# Substitutions in a minibinder against TonB

The target was the energy transducer TonB from Mucilaginibacter.

Target sequence: MMKRLILSTLFILSFSGIKAQSTSPVVSQSDSIYLQTDKAPEFVGGQKKLNRYLVKTLRYPAYAVEHNIQGTVVLQTIVEKDGSFTQLRIKTSASTDLNAEALRVIAQSPKWVPAQKDGKIVRAYHEIPVVFTLAN

Starting binder sequence: MKKLKKDYAVYFKDEEGNEFSYYREYDKETGIRYLIQITKDKNGNEKEKKFPITDEESMEKALKEMGLSLD

This is the structural model for those sequences.
């Protein structure tokens, strides 16, 4: 529903050493990590349930409230075939406190629905924006 | 004095341009905590929904009224 959260399904290029376009006859690498998929990773129940989760769990850090600090934290992660996260990190920083809260909430989320490509569950990169806005 | 300040907002914007902001308030005089939704449509019309939150049941009621139910 939220366009900013919809943008969290945008794929990002990774330099984690996986060569997605390799065509070597002997592919000895671990499972590929996809940048583009047919179905992006998503929170179980979709955007509405992600919004619900954030509304229930996200807390604005007290220091940020007191100092009128706002912004968007963009997290980047690999969503594994079982829906767990690996390499969850800050891609776009807003502030130390906002970054930490975004990481806490997303790291504690239930497992996600993994990406699919050609009808198969795959590992994929995913970006998750978390918006911190103070009311006037 | 009744409401001292809002301590956070969770914000979404849909493809139609409607904006949704969620925050909590604490009324120091009564000790009541609230969940508040502000919606703003693309024309700038604002609507507020405000619910007291005392337990999981009241939270679920608020979420249902705000369009964020489990169903």
């Amino acid at each position: 529903m939220m366009k900013r959260l919809i943008l969290s399904t945008l794929f990002i290029l990774s330099f984690s050493g996986i060569k997605a376009q390799s065509t070597s006859p002997v592919v000895s690498q671990s499972d590929s990590i996809y940048l583009q998929t047919d179905k992006a990773p998503e929170f179980v129940g979709g955007q509405k349930k992600l919004n619900r989760y954030l509304v229930k769990t996200l807390r604005y850090p007290a220091y940020a409230v007191e100092h009128n600090i706002q912004g968007t934290v963009v997290l980047q992660t690999i969503v594994e075939k079982d829906g767990s996260f690996t390499q969850l990190r800050i891609k776009t920083s807003a502030s130390t406190d906002l970054n930490a809260e975004a990481l806490r909430v997303i790291a504690q989320s239930p497992k996600w629905v993994p990406a699919q490509k050609d009808g198969k569950i795959v590992r994929a990169y995913h970006e998750i924006p978390v918006v911190f806005t103070l009311a006037n | 004095m009744k409401k001292l300040k809002k301590d956070y907002a969770v914000y979404f914007k849909d493809e139609e341009g409607n904006e949704f902001s969620y925050y909590r308030e604490y009324d120091k005089e009564t000790g009541i905590r609230y969940l508040i939704q502000i919606t703003k449509d693309k024309n700038g019309n604002e609507k507020e929904k405000k619910f007291p939150i005392t337990d999981e049941e009241s939270m679920e009621k608020a979420l249902k009224e705000m369009g964020l139910s489990l169903d």

Every structure and outcome below was computed, and none was confirmed by experiment.

## 1. Y8M and L35R

The predicted effect of the binder substitutions Y8M and L35R was unfavorable, and the starting design remained the running best. Tyr8, in the first strand, had rested against target Tyr60, and Leu35, in the fourth, against target Val55. The mutant could not be placed reliably, so its contacts were unknown. A charge beside the nonpolar valine may have been costly, but neither substitution was tested alone.

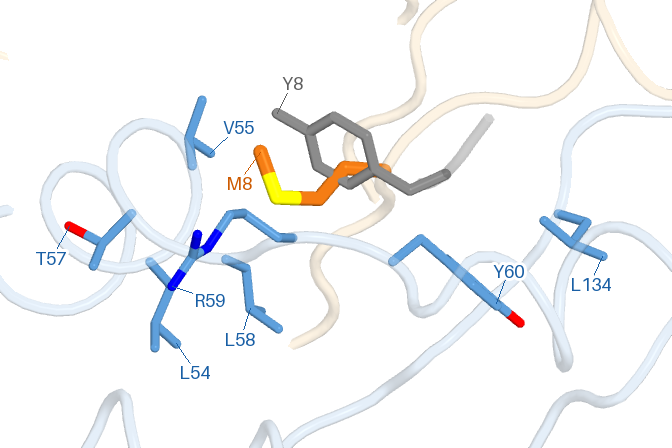
Y8M near target Leu58, Arg59 and Tyr60, with the old side chain gray, the new one orange and target residues blue. Throughout, dashed lines are the polar contacts of just the one model drawn; the text follows the consensus of the predictions, so the two can differ.

## 2. Y8S and L70A

With Y8S and L70A, recognition of the target was predicted to improve, and both were carried forward. Binder Ser8 kept the contact with target Tyr60, added one with Arg59 and hydrogen bonded to the Leu58 backbone. In the binder's tail, Ala70 gave up leucine's packing against target Arg52 but retained a backbone hydrogen bond to Lys49. The small polar serine may have fitted more closely, although the gain belonged to the pair.

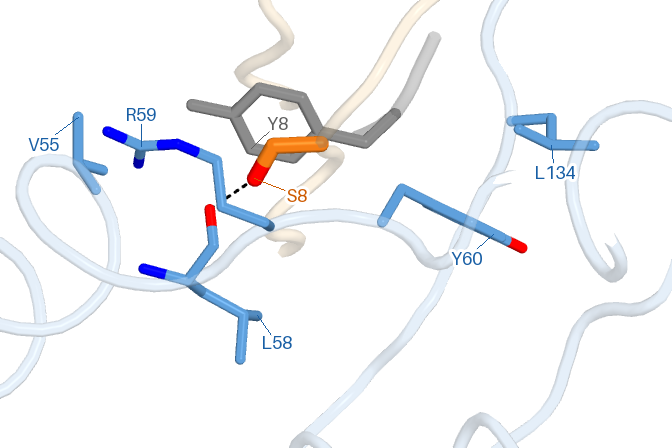
Y8S beside target Leu58, Arg59 and Tyr60.

## 3. D7N

The D7N mutant came out with about the same predicted binding and was not kept. Binder Asp7, in the first strand, had only grazed target Arg59 and Tyr60, and asparagine similarly grazed Tyr60 and Val65. The negative charge apparently contributed little here.

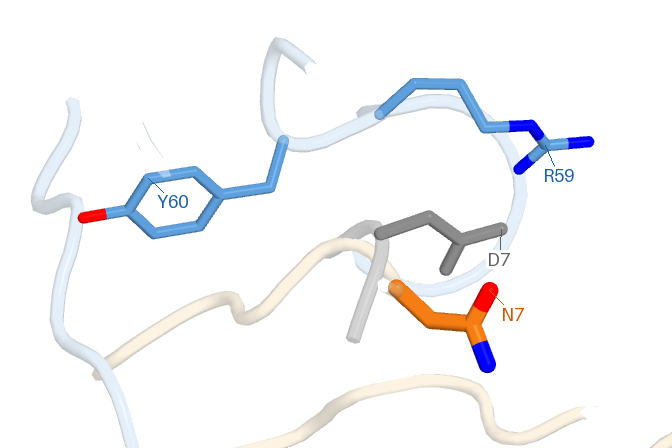
D7N beside target Arg59 and Tyr60.

## 4. K6R

The K6R mutant was expected to bind more tightly than the running best, and replaced it. In the binder's first strand, Lys6 had only brushed target Val65 and Ala135. Arg6 lay against Ala135 and formed a hydrogen bond with it, backbone to backbone. Since both side chains are positive, arginine's length and flat end group probably mattered more than charge, perhaps by settling the strand against the target's.

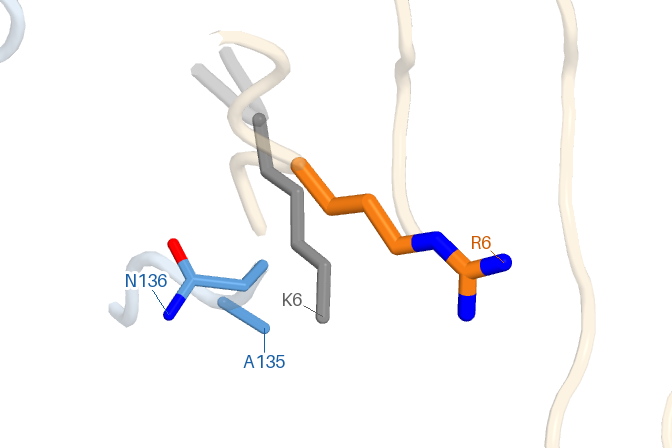
K6R near target Ala135 and Asn136, with the old binder laid onto the new pose.

## 5. R6T

The computed effect of R6T on binding was strongly unfavorable, so the binder kept Arg6. Threonine lost both the packing and the backbone hydrogen bond with target Ala135 and found no stable partner. Although threonine has the same backbone groups, that bond seemed to depend on support that a short, branched side chain could not give.

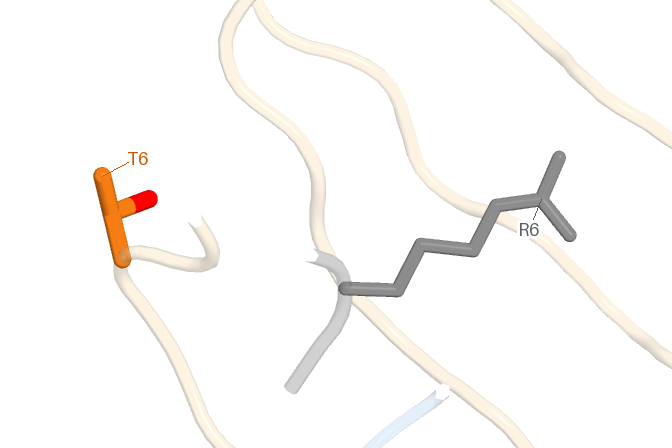
R6T with the old binder laid onto the new pose and no target residue close enough to draw.

## 6. D71W

With D71W, predicted recognition deteriorated, and the substitution was dropped. Asp71, the binder's last residue, had made glancing contact with target Lys49, whereas tryptophan made no lasting contact. Removing an acid near this basic stretch may have sacrificed a loose attraction without gaining any packing.

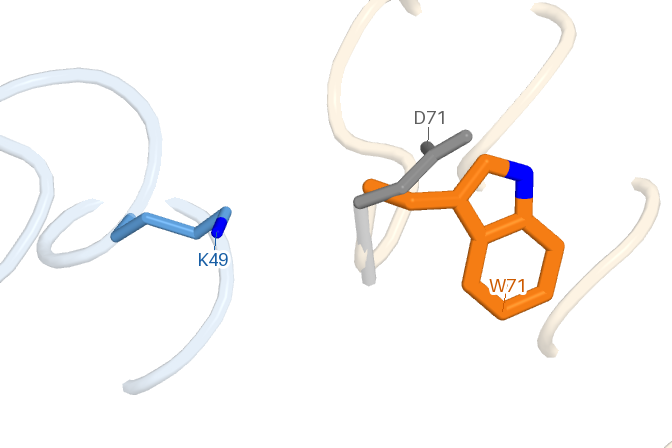
D71W near target Lys49.

## 7. A9T and L68F

The upshot for A9T with L68F was weaker predicted binding, and neither was kept. Binder loop residue Ala9 had touched target Leu58 and Phe132, while threonine reached only Leu58. In the tail, Phe68 exchanged target Lys48 for Val55 and lost leucine's backbone hydrogen bond to Arg52. Binder Met59 and Ser69 gained contacts, but Arg6 and Tyr11 lost packing against target Ala135 and Val131, respectively. Extra bulk at either site may have disturbed the fit along that strand.

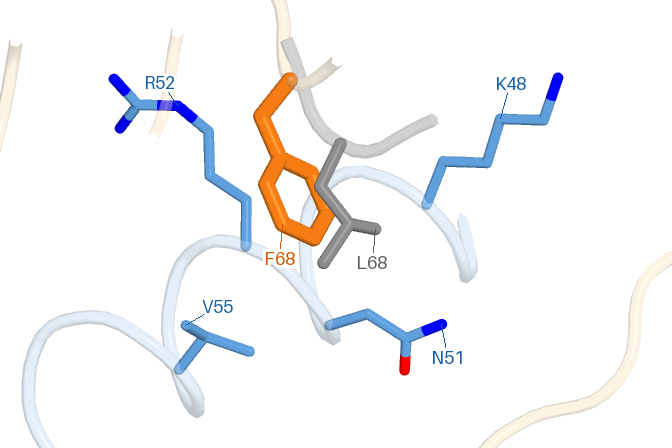
L68F among target Lys48, Asn51, Arg52 and Val55.

## 8. Y22K

The Y22K mutant was expected to bind far more weakly than the running best and was discarded. In the binder's third strand, both tyrosine and lysine lay against target Val55, so the contacts alone did not explain the drop. An aromatic ring plausibly covered the nonpolar valine better than a flexible, charged chain.

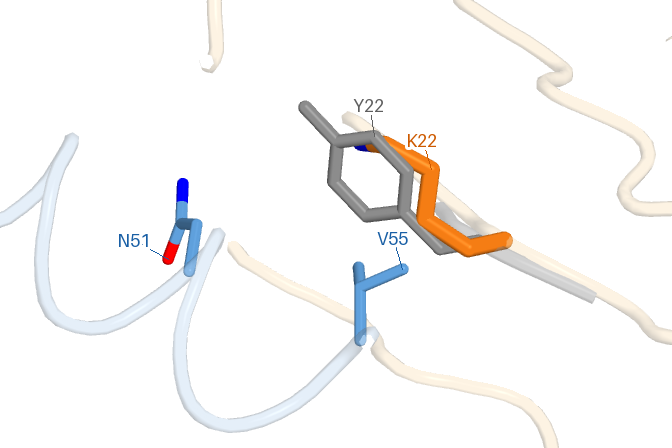
Y22K beside target Asn51 and Val55.

## 9. S8Y and A70D

Together, S8Y and A70D had an unfavorable predicted effect, leaving the running best unchanged. By this stage binder Ser8 shared a backbone hydrogen bond with target Thr133. Tyrosine lost it and only skimmed Tyr60, Thr133 and Leu134. Binder Asp70 replaced alanine's backbone bond to target Lys49 with salt bridges to Lys49 and Arg52. The lost strand pairing may have outweighed those complementary charges.

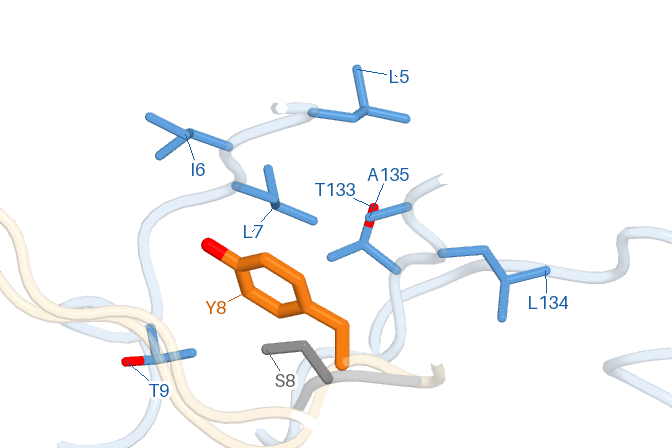
S8Y near target residues including Thr133, Leu134 and Ala135, with the old binder laid onto the new pose.

## 10. S21N and A70D

With S21N and A70D, modelled recognition improved, and both entered the running best. Binder position 21, in the third strand, had no stable target contact before or after. Asp70 kept the backbone bond to target Lys49, formed salt bridges with Lys49 and Arg52, and leaned against Arg52. Binder Lys5 also gained contact with target Leu134. Matching an acid to the basic helix was the likelier explanation, although an indirect contribution from Asn21 could not be excluded.

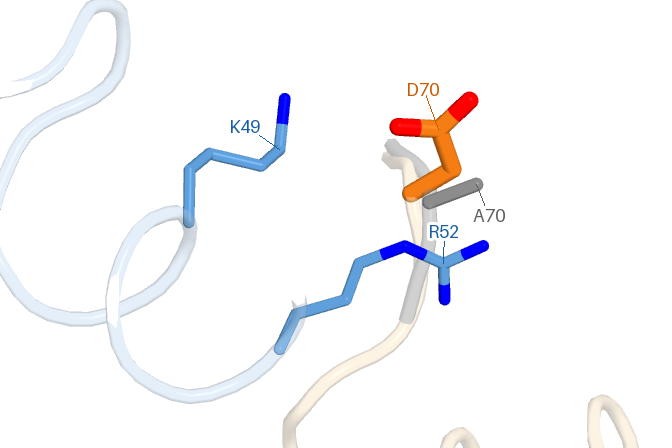
A70D beside target Lys49 and Arg52.

## 11. A9K and D70E

The mutant carrying A9K and D70E came out much worse in predicted binding and was rejected. Binder Lys9 left alanine's partners, target Leu58 and Phe132, and hydrogen bonded to Thr133. Binder Glu70 retained the salt bridge to target Arg52 but not to Lys49. Despite new contacts with target Val65, binder Ser8 and Arg24 lost their bonds to the target backbone. Either longer side chain could have upset the alignment.

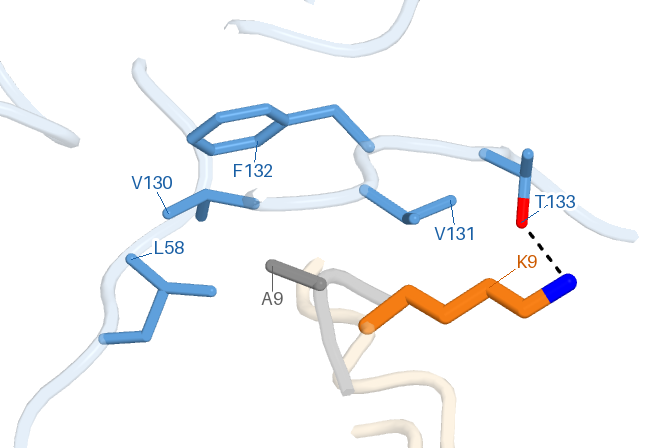
A9K among target Leu58, Phe132 and Thr133.

## 12. D7E and D71N

With D7E and D71N, the binder was expected to hold about as tightly as the running best, which stayed in place. Binder Glu7 extended its packing from target Tyr60 to Val65 and Leu134, and the Asn71 backbone bonded to target Lys48, which aspartate had only brushed. Binder Lys5 traded target Leu134 for a bond to Val65, while Arg24 lost its bond to target Leu58. Gains and losses appeared to cancel.

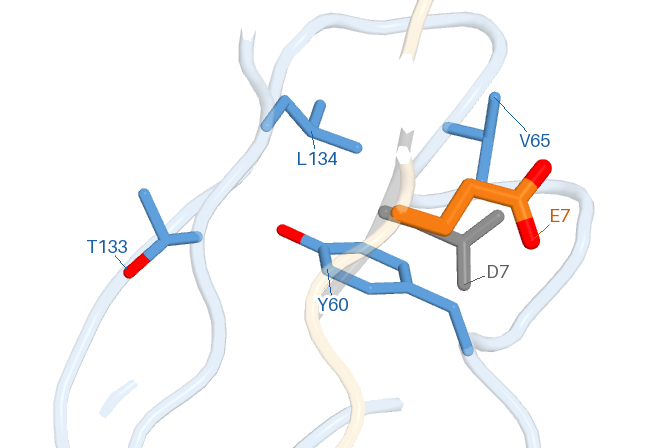
D7E among target Tyr60, Val65, Thr133 and Leu134.

## 13. A9G

The predicted effect of A9G on binding was favorable, and it was carried forward. Binder Ala9 had sat against target Leu58 and Phe132, whereas glycine only skimmed that surface. Nearby, binder Leu4 gained packing against target Leu134 and Ala135, and Lys5 exchanged its contacts with target Asn68 and Leu134 for backbone pairing with Ala135. Glycine's small size and flexibility may have let the first strand settle better, so the benefit seemed to arise away from the substitution.

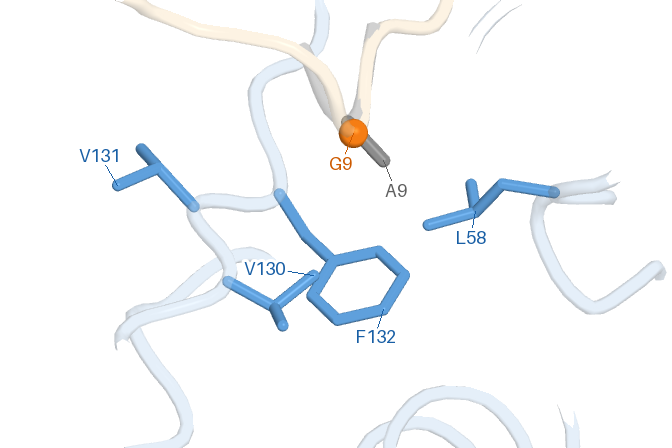
A9G beside target Leu58, Val130, Val131 and Phe132.

## 14. R6S and G9Y

With R6S and G9Y, predicted recognition deteriorated sharply, and both were dropped. Binder Ser6 lost arginine's hold on target Ala135 and Asn136, while Tyr9 lay against target Tyr60 and Thr133 through Ala135. The binder shifted, gaining some packing elsewhere but losing the contacts of Leu4 and Lys5 with the target strand. Both a shorter residue at 6 and a bulky one at 9 were plausible causes.

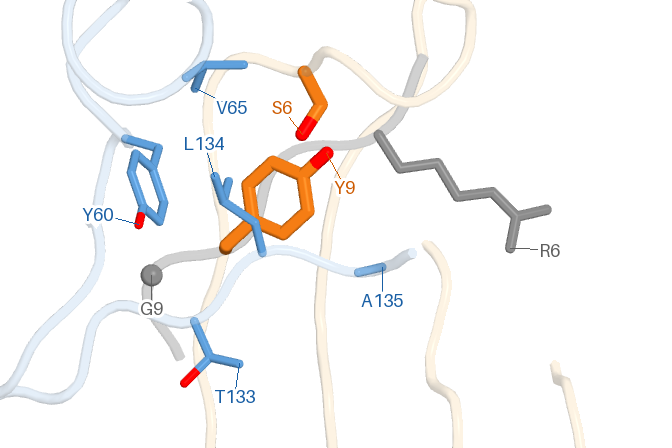
G9Y and R6S near target Tyr60, Val65 and Thr133 through Ala135, with the old binder laid onto the new pose.

## 15. L4M and M59A

The upshot for L4M with M59A was poorer predicted binding, so neither was retained. Binder loop residue Met4 lost leucine's packing against target Leu134 and Ala135 and only grazed Asn136. In the binder's helix, Ala59 lost a marginal contact with target Lys56. Binder Lys5 also lost its pairing with target Ala135, suggesting a loosened N-terminal segment, though the two effects were not separated.

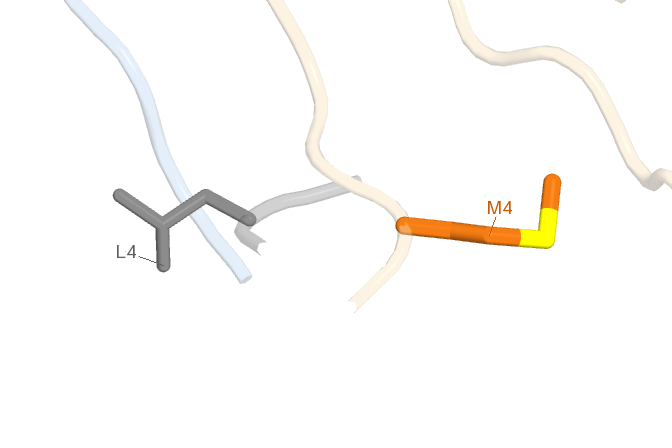
L4M with the old binder laid onto the new pose and no target residue near enough to show.

## 16. L68M

The L68M mutant was expected to bind far more weakly than the running best and was set aside. Like phenylalanine earlier, binder Met68 touched target Val55 in place of Lys48, though it kept the backbone bond to Arg52. Some contacts formed elsewhere, but binder Leu4 and Lys5 lost their hold on the target strand. Leucine's branched shape may have helped position the whole binder.

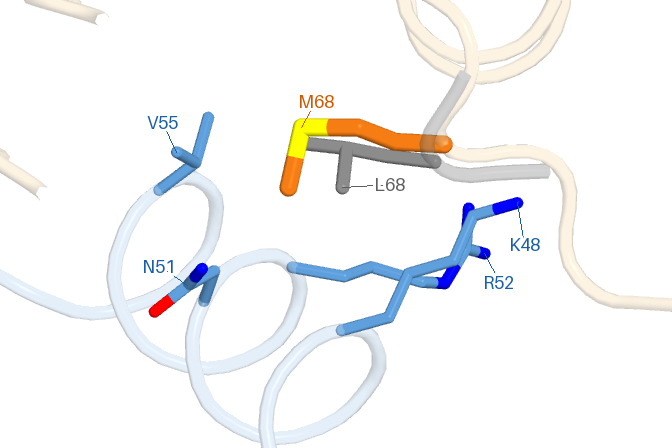
L68M among target Lys48, Asn51, Arg52 and Val55.

## 17. E60I

The computed effect of E60I on binding was unfavorable, and the binder kept Glu60. This helix residue had formed salt bridges with target Arg52 and Lys56, whereas isoleucine made no persistent contact. Losing the acid opposite two basic side chains was the most direct explanation.

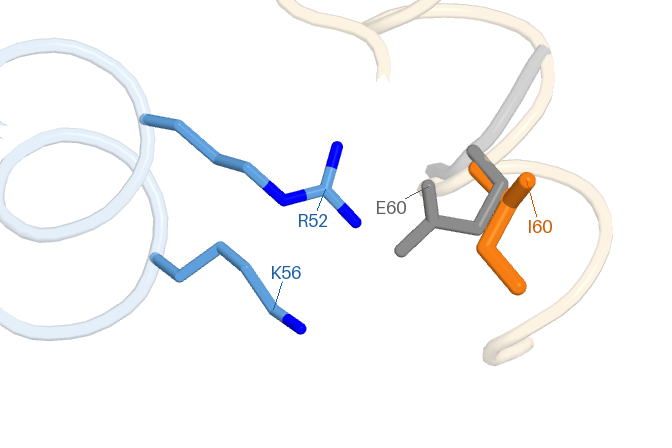
E60I opposite target Arg52 and Lys56.

## 18. L4M and K49L

With L4M and K49L, recognition was predicted to deteriorate, and the running best stood. The binder's own position 49, in its fifth strand, had no stable target contact with either side chain. Binder Met4 again lost target Leu134 and Ala135, and Lys5 again lost its backbone pairing. The repetition cast suspicion on L4M, although it was never tested alone.

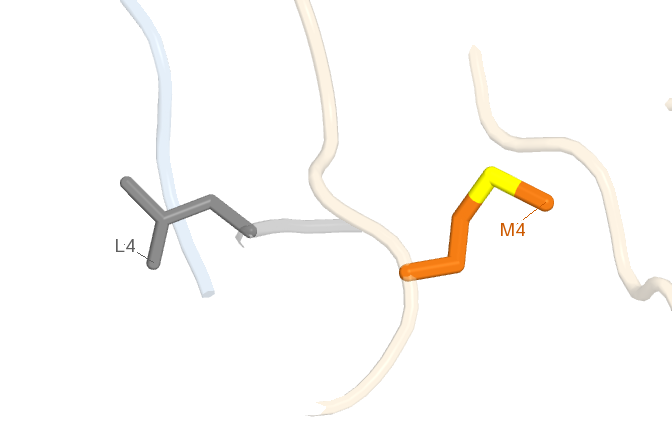
L4M with the old binder overlaid on the new pose and no target residue within drawing range.

## 19. D7P and S8Y

The mutant carrying D7P and S8Y came out far worse in predicted binding and was not kept. Binder Pro7 still touched target Tyr60, and Tyr8 kept the backbone bond to target Thr133 while adding packing against Thr133 and Ala135. However, binder Leu4 and Lys5 lost their contacts with that strand. Proline's restricted backbone, tyrosine's bulk or both may have displaced the preceding residues.

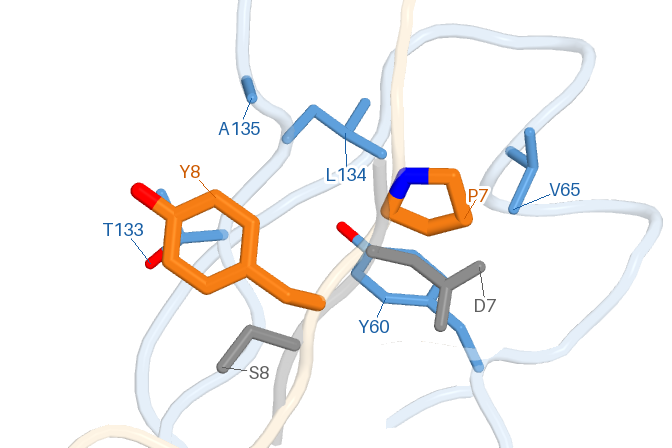
S8Y and D7P near target Tyr60, Val65 and Thr133 through Ala135.

## The best design and what the target favored

The best design was mutant 13, which carried K6R, Y8S, A9G, S21N and L70D. It was predicted to bind far better than the starting design, with a confidently modelled interface.

Final binder sequence: MKKLKRDSGVYFKDEEGNEFNYYREYDKETGIRYLIQITKDKNGNEKEKKFPITDEESMEKALKEMGLSDD

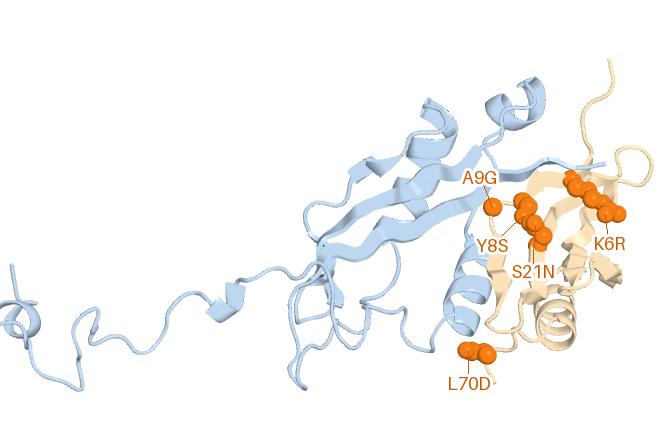
The final complex, with the target pale blue, the binder pale orange and side chains that differ from the start as orange spheres.

The predictions favored a binder whose first strand paired with target Thr133 through Ala135, using the backbones of Lys5, Arg6 and Ser8. That arrangement did best with arginine at binder position 6 and glycine at 9. Leucine at 4 and a small serine at 8 also appeared preferable, on the evidence of double mutants, while position 7 tolerated asparagine or glutamate.

At the target's helix, the predictions favored nonpolar cover for Val55, supplied by binder Val10, Tyr22, Leu35 and Leu63, with Leu68 fitted alongside. Acids suited the surrounding basic residues: binder Glu56 paired with target Lys56, Glu60 with target Arg52 and Lys56, and Asp70 with target Lys49.

The predictions argued against short side chains at binder position 6, lysine at 22, methionine at 68 and hydrophobic replacements for the acids at 60 and 71. Less certainly, they disfavored bulk at 8 or 9, proline at 7 and arginine at 35. Added local contacts generally did not compensate when the strand pairing was lost.